# Reading the interface between a minibinder and a MerR family regulator

The surface this binder covers on its target, a MerR family transcriptional regulator from Bacillales, is made of short helices and their neighbouring loops. It is rich in arginine and tyrosine. The binder is a 65-residue design with four helices.

Target sequence: MNKTLNIREMSELTGLTAHTLRYYEKAGLLAPVSRDGQGYRSYTERDVEWVRFLRLLRDMDMPIQEMKRYSDLRSAGDSTVTERRLMLEEHQERVRRQLERLKEDMEKVEDKIRLYKQMEERVEAGHAE

Starting binder: SEEEADREVDEAFDRLYDQYPDDMAFFAEPGLTPEEIREAIAELKREHGGEFSDAFALLERAAER

Structure prediction before any mutation:
Amino acid sequence: MNKTLNIREMSELTGLTAHTLRYYEKAGLLAPVSRDGQGYRSYTERDVEWVRFLRLLRDMDMPIQEMKRYSDLRSAGDSTVTERRLMLEEHQERVRRQLERLKEDMEKVEDKIRLYKQMEERVEAGHAE
Amino acid sequence: SEEEADREVDEAFDRLYDQYPDDMAFFAEPGLTPEEIREAIAELKREHGGEFSDAFALLERAAER
């Protein structure tokens, strides 16, 4: 079984478009991708795992520049493990605060919805007469 | 060929990235649909066409795939 993927296979497997994969490579989030004997990009299973993680970080709104720094630290090896952990913890805390704010906002919307349902009941009762 | 077309897309992408890196950051977003990508490229083409119109058109066509 072929252990490598072309850009279309990589796109299908990661859920990222080919343009996004090109962007990640050009921006330095992904090391320059190997080319096969025909000149096509040849992604490994390690590349798949790494791109999926980059996707997760971007889904969580990590700024591209922070993702690049994280990528550079990862490339430097095990000596940077603590700094990488601290970057992820800091981002996790930012996301946690956003989740708390959204939860509070949702409660306010729920209160408003309940109020309108009560108003609808009064309007219907007034029409019954 | 697909090999030649792929190389042309790479070259166009590189030209646009070097010239408009902030605009190209749009492609970092993971949840984009092909339609969203094509619309964004079309908007950039209208705004920055001229010298780069061929590169934008190439990316626009490639996004259909």

All structures here are computer predictions, and the outcomes are calculated from their interfaces rather than measured. Each candidate carries one or more binder substitutions and is compared with the template, meaning the best design up to that point.

In the starting model, the binder's first helix lies along the target's His19, Arg22, Tyr23 and Lys26. Its second helix and the following loop reach toward the target's Arg58 and Ile64, while its third and fourth helices meet the target's Thr17 and His19, respectively.

## 1. Asp10 to Tyr

Asp10 to Tyr is a large loss for predicted binding. In the template, this first-helix aspartate forms salt bridges with the target's Arg22, Arg35 and Arg41. With tyrosine, the binder cannot be placed reliably at all. A small carboxylate suits a cluster of positive charges, and a bulky neutral ring probably leaves them uncompensated.

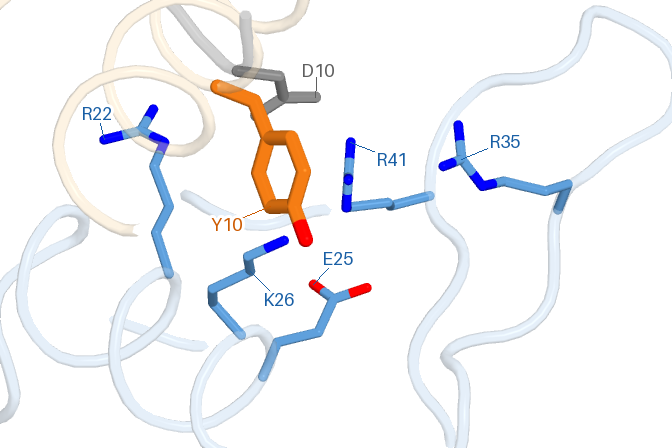
Asp10 to Tyr near the target's Arg22, Arg35 and Arg41, with the old side chain gray, the new one orange and target residues blue. Dashes in these pictures mark polar contacts in a single prediction; the text goes by what most predictions agree on, which may be fewer bonds.

## 2. Ala28 to Leu

With Ala28 changed to Leu, predicted affinity falls. The second-helix alanine rests against the target's Tyr23 and Ile64, and its backbone hydrogen-bonds to the target's Tyr24. Leucine keeps that packing and extends it to Tyr24, while the backbone bond moves to the target's Arg58. The extra contact does not pay off, perhaps because the larger side chain keeps the helix from seating closely.

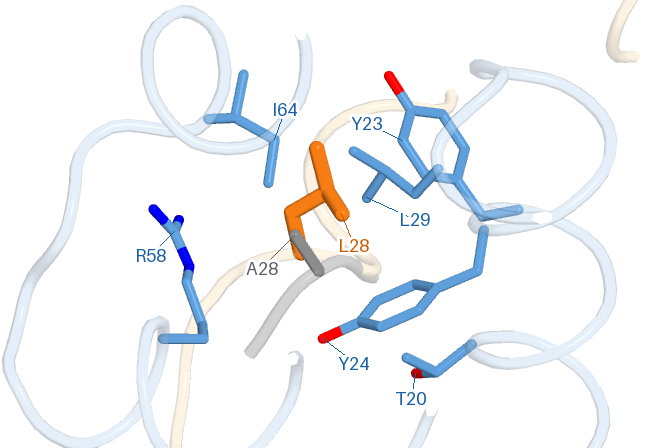
Ala28 to Leu among the target's Tyr23, Tyr24, Arg58 and Ile64.

## 3. Phe27 to Leu

Swap Phe27 for Leu and the design is predicted to bind more strongly. Both residues sit against the target's His19 and Tyr23, with a backbone hydrogen bond to its Thr20. The differences lie nearby: the backbone of binder Ala28 switches from target Tyr24 to Arg58, and binder Pro30 leaves target Arg55.

Candidate 2 shows the same backbone switch, so that alone cannot explain the gain. A smaller hydrophobic side chain may simply let the second helix settle better. This candidate becomes the template.

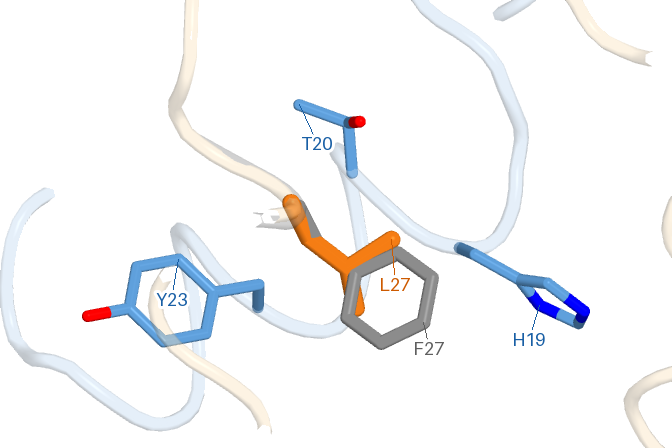
Phe27 to Leu beside the target's His19, Thr20 and Tyr23.

## 4. Glu2 to Asp, Asp14 to Ala, Ala63 to His

Together, Glu2 to Asp, Asp14 to Ala and Ala63 to His are a loss for modelled binding. Near the binder's N-terminus, the shorter aspartate gives up a salt bridge with the target's Arg8 and leans on its Tyr40. Ala14 cannot keep the salt bridge to target Lys26, and position 63 only grazes target His19 either way. The backbone bond of binder Ala28 also returns to target Tyr24. Lost charge pairing is a plausible cause, though no single substitution can be blamed.

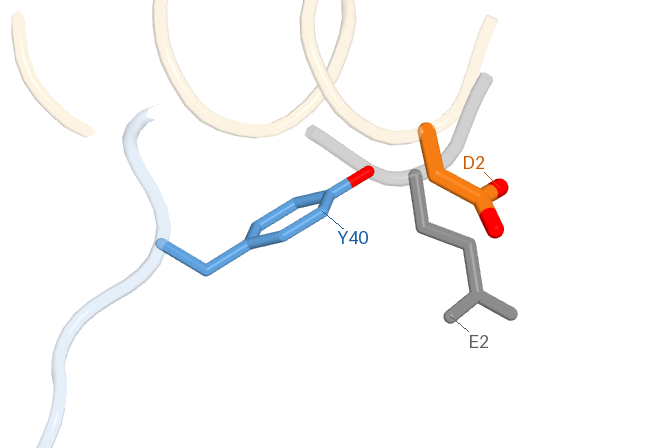
Glu2 to Asp near the target's Tyr40, with the old binder laid onto the new pose.

## 5. Met24 to Leu

Met24 to Leu leaves the binder with about the same predicted affinity. In the second helix, leucine packs against the target's Tyr23, which methionine only brushes. Meanwhile, binder Asp18 loses its salt bridge with target Lys26. The two effects may cancel, and the template keeps methionine.

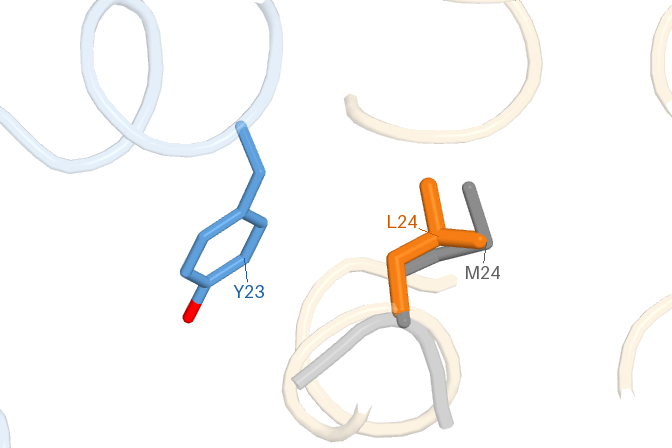
Met24 to Leu next to the target's Tyr23.

## 6. Phe13 to Ala, Ile41 to Gln

Put in Phe13 to Ala and Ile41 to Gln, and the result is predicted to be a far weaker binder, with no dependable binding position. Phe13, on the first helix, nestles among the target's His19, Arg22, Tyr23 and Lys26. Its ring can meet both aromatic groups and the hydrocarbon stems of the basic side chains, a space alanine cannot fill. Binder Ile41 only skims target His19, so Phe13 is the likelier cause, although a polar residue at 41 could disturb the fold.

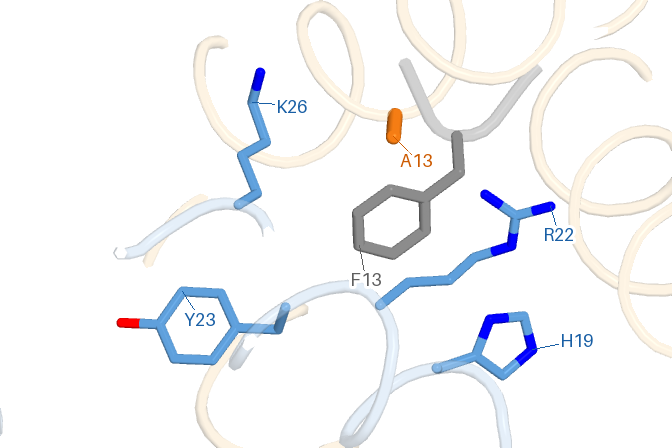
Phe13 to Ala amid the target's His19, Arg22, Tyr23 and Lys26.

## 7. Glu3 to Arg, Phe13 to Trp, Ile37 to Thr

Glu3 to Arg, Phe13 to Trp and Ile37 to Thr add up to a large loss for predicted binding. The model offers no trustworthy complex. Tryptophan is aromatic but may be too big for the space Phe13 occupies. The other substitutions could matter too: arginine brings positive charge to a basic surface where Glu3 lies against target Tyr40, and threonine shrinks the side chain that meets target Thr17.

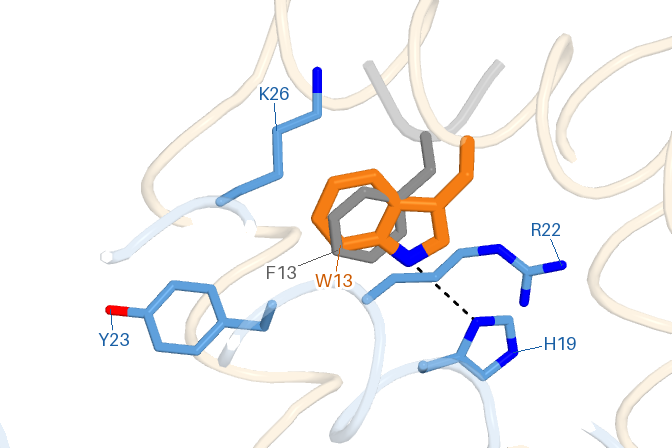
Phe13 to Trp with the target's His19, Arg22, Tyr23 and Lys26.

## 8. Ile37 to Leu, Ile41 to Thr

When the third helix takes Ile37 to Leu and Ile41 to Thr, computed affinity drops. Leu37 keeps the contact with target Thr17 and also reaches His19, while Thr41 loses isoleucine's faint touch on that histidine. These contacts do not explain the drop. Threonine's weaker hydrophobicity and poorer helix preference might contribute.

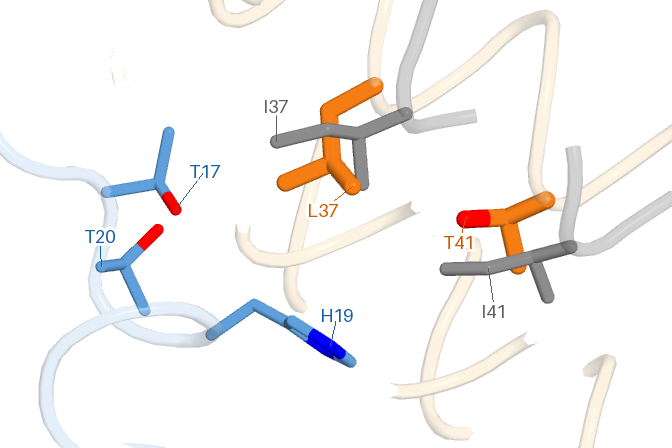
Ile37 to Leu and Ile41 to Thr near the target's Thr17, His19 and Thr20.

## 9. Leu32 to Ile, Arg65 to Gln

Swap in Leu32 to Ile and Arg65 to Gln, and the design ends up a stronger binder in the prediction. Ile32, in the loop after the second helix, lightly touches the target's Thr17 and Thr20, where leucine has no lasting contact. Binder Met24 now packs against target Tyr23. The C-terminal residue has no lasting contact in either form, though removing a positive charge may suit this basic surface. The credit belongs to the pair, and both go into the template.

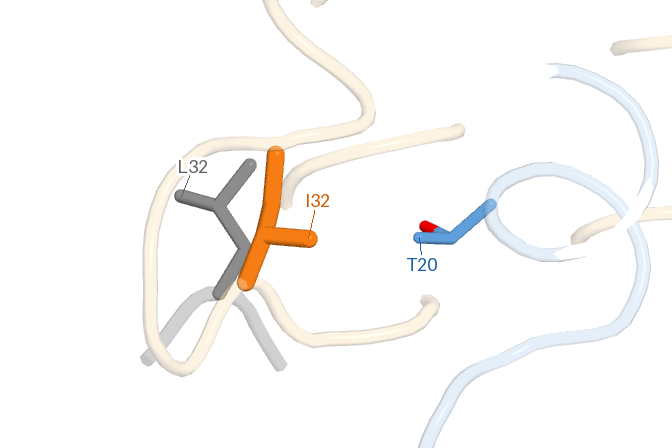
Leu32 to Ile near the target's Thr20.

## 10. Phe13 to Asp, Pro34 to Tyr

Phe13 to Asp with Pro34 to Tyr is a large loss for modelled binding, and the binder's placement becomes uncertain. Aspartate might seem a good match for the target's Arg22 and Lys26, but it cannot reproduce a ring's packing against His19 and Tyr23. Tyrosine also replaces a compact proline that meets target Thr17 at the start of the third helix, so either change may contribute.

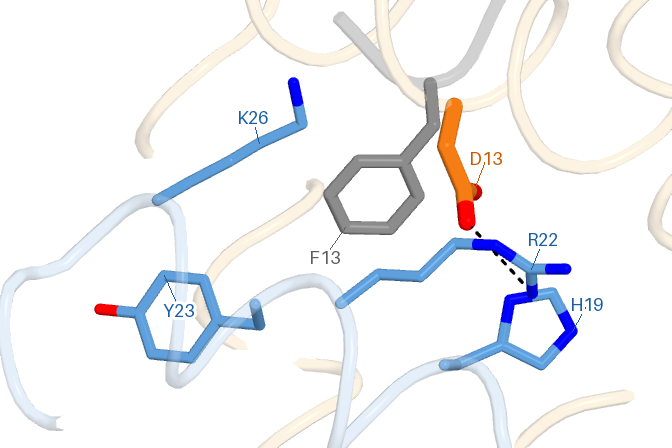
Phe13 to Asp among the target's His19, Arg22, Tyr23 and Lys26.

## 11. Tyr17 to Phe, Ile41 to Met, His48 to Leu

The binder takes Tyr17 to Phe, Ile41 to Met and His48 to Leu, and its predicted affinity holds steady. Phe17 keeps the packing against target Tyr23 and Lys26 and adds Ala27, which suggests the ring matters more than the hydroxyl. Met41 slips away from target His19 as binder Ile37 gains contact with it. Position 48 makes no persistent target contact in either form. None of these substitutions is kept.

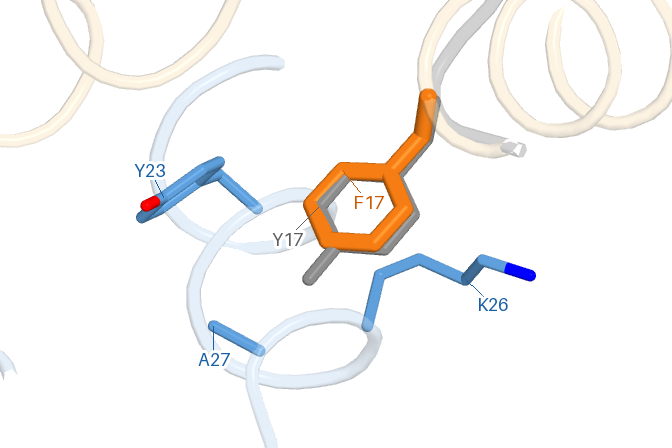
Tyr17 to Phe beside the target's Tyr23, Lys26 and Ala27.

## 12. Phe13 to Thr, Pro21 to Lys, Met24 to Gly

Bring in Phe13 to Thr, Pro21 to Lys and Met24 to Gly, and the design is expected to bind far more weakly. No reliable complex emerges. In the template, all of these positions touch the target's Tyr23, though Pro21 does so only faintly. Threonine and glycine probably strip away much of the hydrophobic cover on that ring, and glycine may also loosen the second helix.

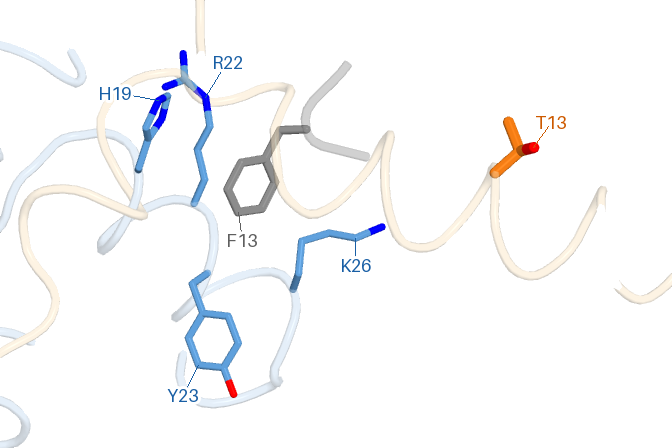
Phe13 to Thr near the target's His19, Arg22, Tyr23 and Lys26, with the variant laid onto the earlier design's pose.

## 13. Glu2 to Pro

Glu2 to Pro is predicted to be binding-neutral. In this template's model, Glu2 has no stable target contact, and proline merely grazes the target's Tyr40. Proline is often tolerated at the very start of a helix, which may be why it costs nothing evident. The template keeps glutamate.

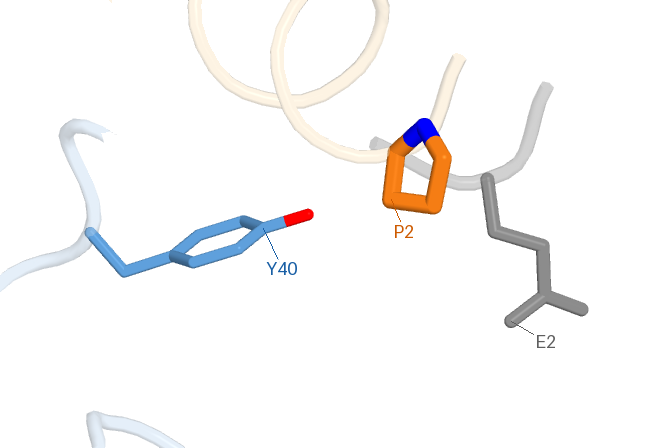
Glu2 to Pro near the target's Tyr40.

## 14. Arg7 to Phe, Ile37 to Leu, Ala63 to Asp

With Arg7 to Phe, Ile37 to Leu and Ala63 to Asp in place, predicted affinity falls sharply. Phe7 lies against target Gly39, whereas arginine brushes Gln38. Leu37 adds target His19 to its Thr17 contact, and Asp63, on the fourth helix, presses on His19 where alanine hardly reaches.

At the same time, binder Phe13 loses target His19 and binder Pro34 loses target Thr17. Crowding around the histidine may be displacing more useful contacts. Leu37 also appears in candidate 8, but neither case isolates it.

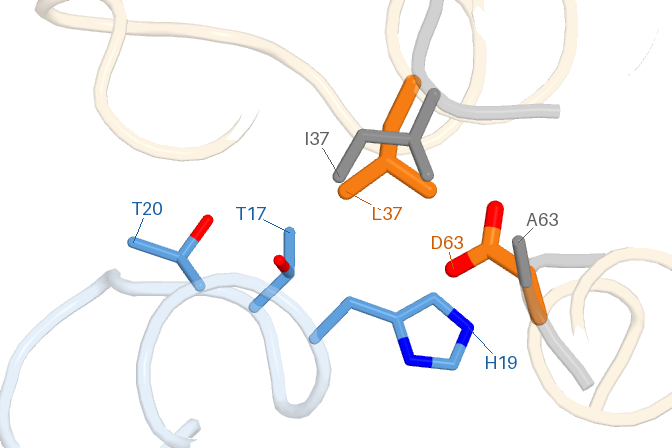
Ile37 to Leu and Ala63 to Asp around the target's Thr17, His19 and Thr20.

## 15. Met24 to Leu, Ala40 to Arg, Glu64 to Val

Swap in Met24 to Leu, Ala40 to Arg and Glu64 to Val, and the model predicts a stronger binder. Leu24 packs against the target's Tyr23, as methionine does in this template. Positions 40 and 64, on the third and fourth helices, have no sustained target contact before or after, and binder Asp6 loses its packing against target Tyr40.

The contacts leave the gain unexplained. Leu24 alone is neutral on an earlier template in candidate 5, so it cannot simply be given the credit. All three substitutions are carried forward.

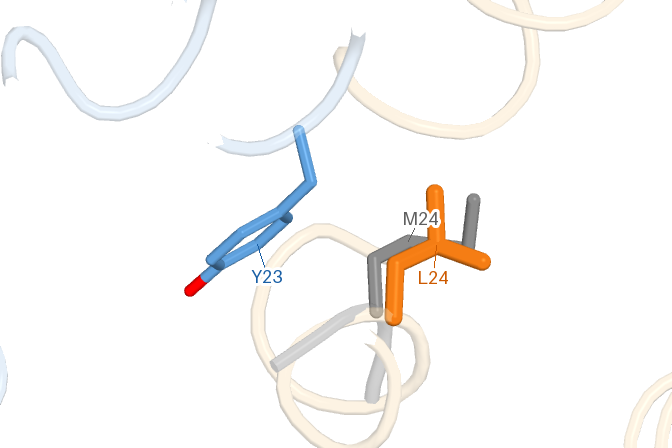
Met24 to Leu against the target's Tyr23.

## 16. Phe13 to Glu, Leu24 to Val, Ala25 to Trp

Phe13 to Glu, Leu24 to Val and Ala25 to Trp make for a large loss in predicted binding, with no credible docking position. Glutamate is longer than aspartate but still lacks a broad hydrophobic face. Valine shortens the side chain that covers target Tyr23, and tryptophan adds bulk where alanine just reaches that ring. Any of these could spoil the fit.

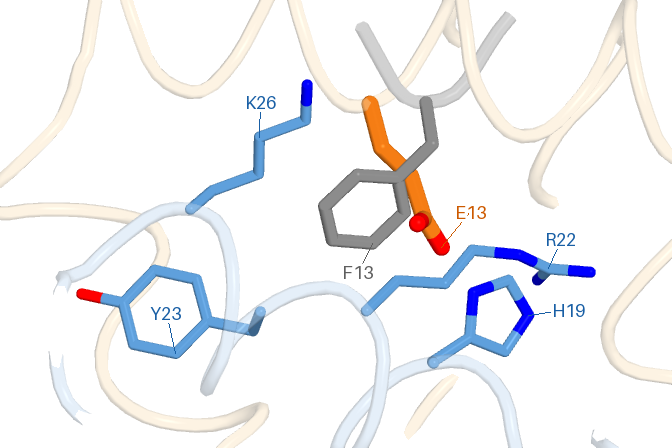
Phe13 to Glu amid the target's His19, Arg22, Tyr23 and Lys26.

## 17. Arg7 to Phe

After Arg7 is changed to Phe, computed affinity stays about level. The first-helix arginine now rests against the target's Tyr40, and phenylalanine keeps that contact while adding Gly39. Either side chain seems able to lie along this loop. That points toward the other substitutions in candidate 14, although the template differs. Arg7 stays.

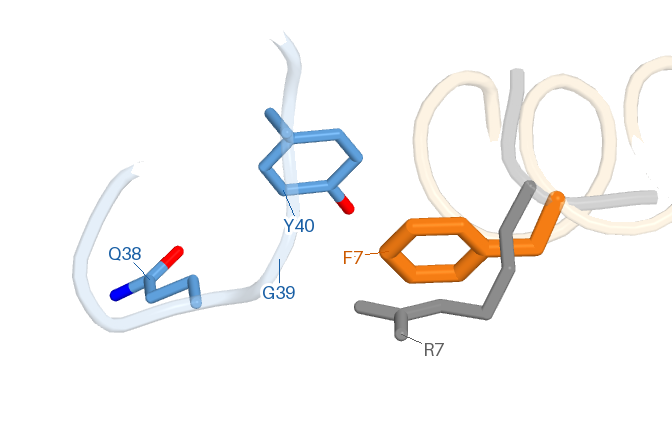
Arg7 to Phe by the target's Gln38, Gly39 and Tyr40.

## 18. Pro30 to Arg

Swap Pro30 for Arg and the design is predicted to bind far more weakly, with no convincing bound arrangement. The proline sits in the loop after the second helix, against the target's Arg58. Arginine would put like charges together and free a backbone that proline restrains. Both are plausible causes.

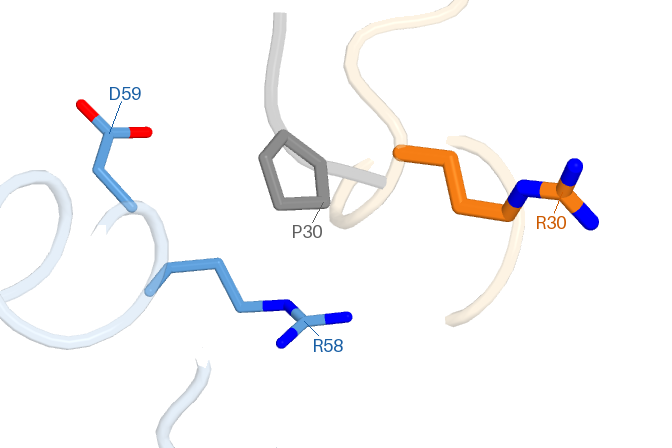
Pro30 to Arg near the target's Arg58 and Asp59, with the variant laid onto the earlier design's pose.

## What this target wants from a binder

The best design overall is candidate 15, which carries Met24 to Leu, Phe27 to Leu, Leu32 to Ile, Ala40 to Arg, Glu64 to Val and Arg65 to Gln. Its predicted binding is far better than the starting design's, and its interface is modelled with confidence.

Final binder: SEEEADREVDEAFDRLYDQYPDDLAFLAEPGITPEEIRERIAELKREHGGEFSDAFALLERAAVQ

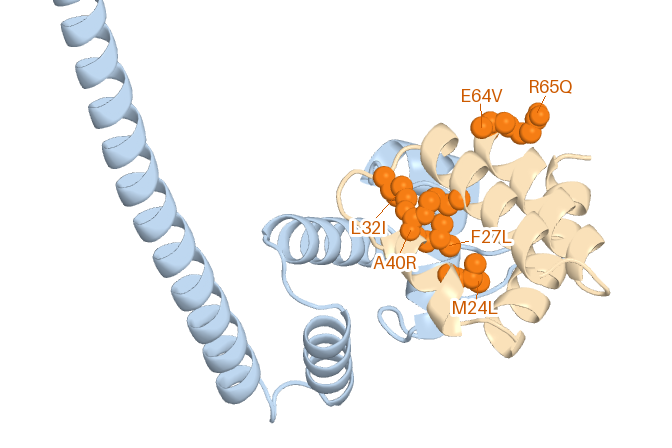
The final complex, with the target pale blue, the binder pale orange and the side chains that differ from the start shown as orange spheres.

The predictions favor an acidic first helix facing the target's basic residues. The clearest case is binder Asp10, paired with target Arg22, Arg35 and Arg41. Binder Glu2, Asp6 and Asp14 add salt bridges to target Arg8, Arg22 and Lys26, respectively, although Glu2 appears dispensable.

They also favor well-fitted hydrophobic cover over the target's His19 and Tyr23. Every candidate that replaces binder Phe13 fares far worse, though always with other substitutions present. Around it, the binder does well with an aromatic ring at 17, Leu or Met at 24, Leu rather than Phe at 27, and a small Ala at 28. Binder Pro30 against target Arg58 is worth keeping, while binder Pro34 and Ile37 cover target Thr17 and binder Leu59 holds target His19.

The models argue against a neutral ring at binder position 10, extra bulk at 28, arginine at 30 and, less certainly, crowding the target's His19. Added contacts alone are a poor guide here, since several candidates gain them without any predicted benefit.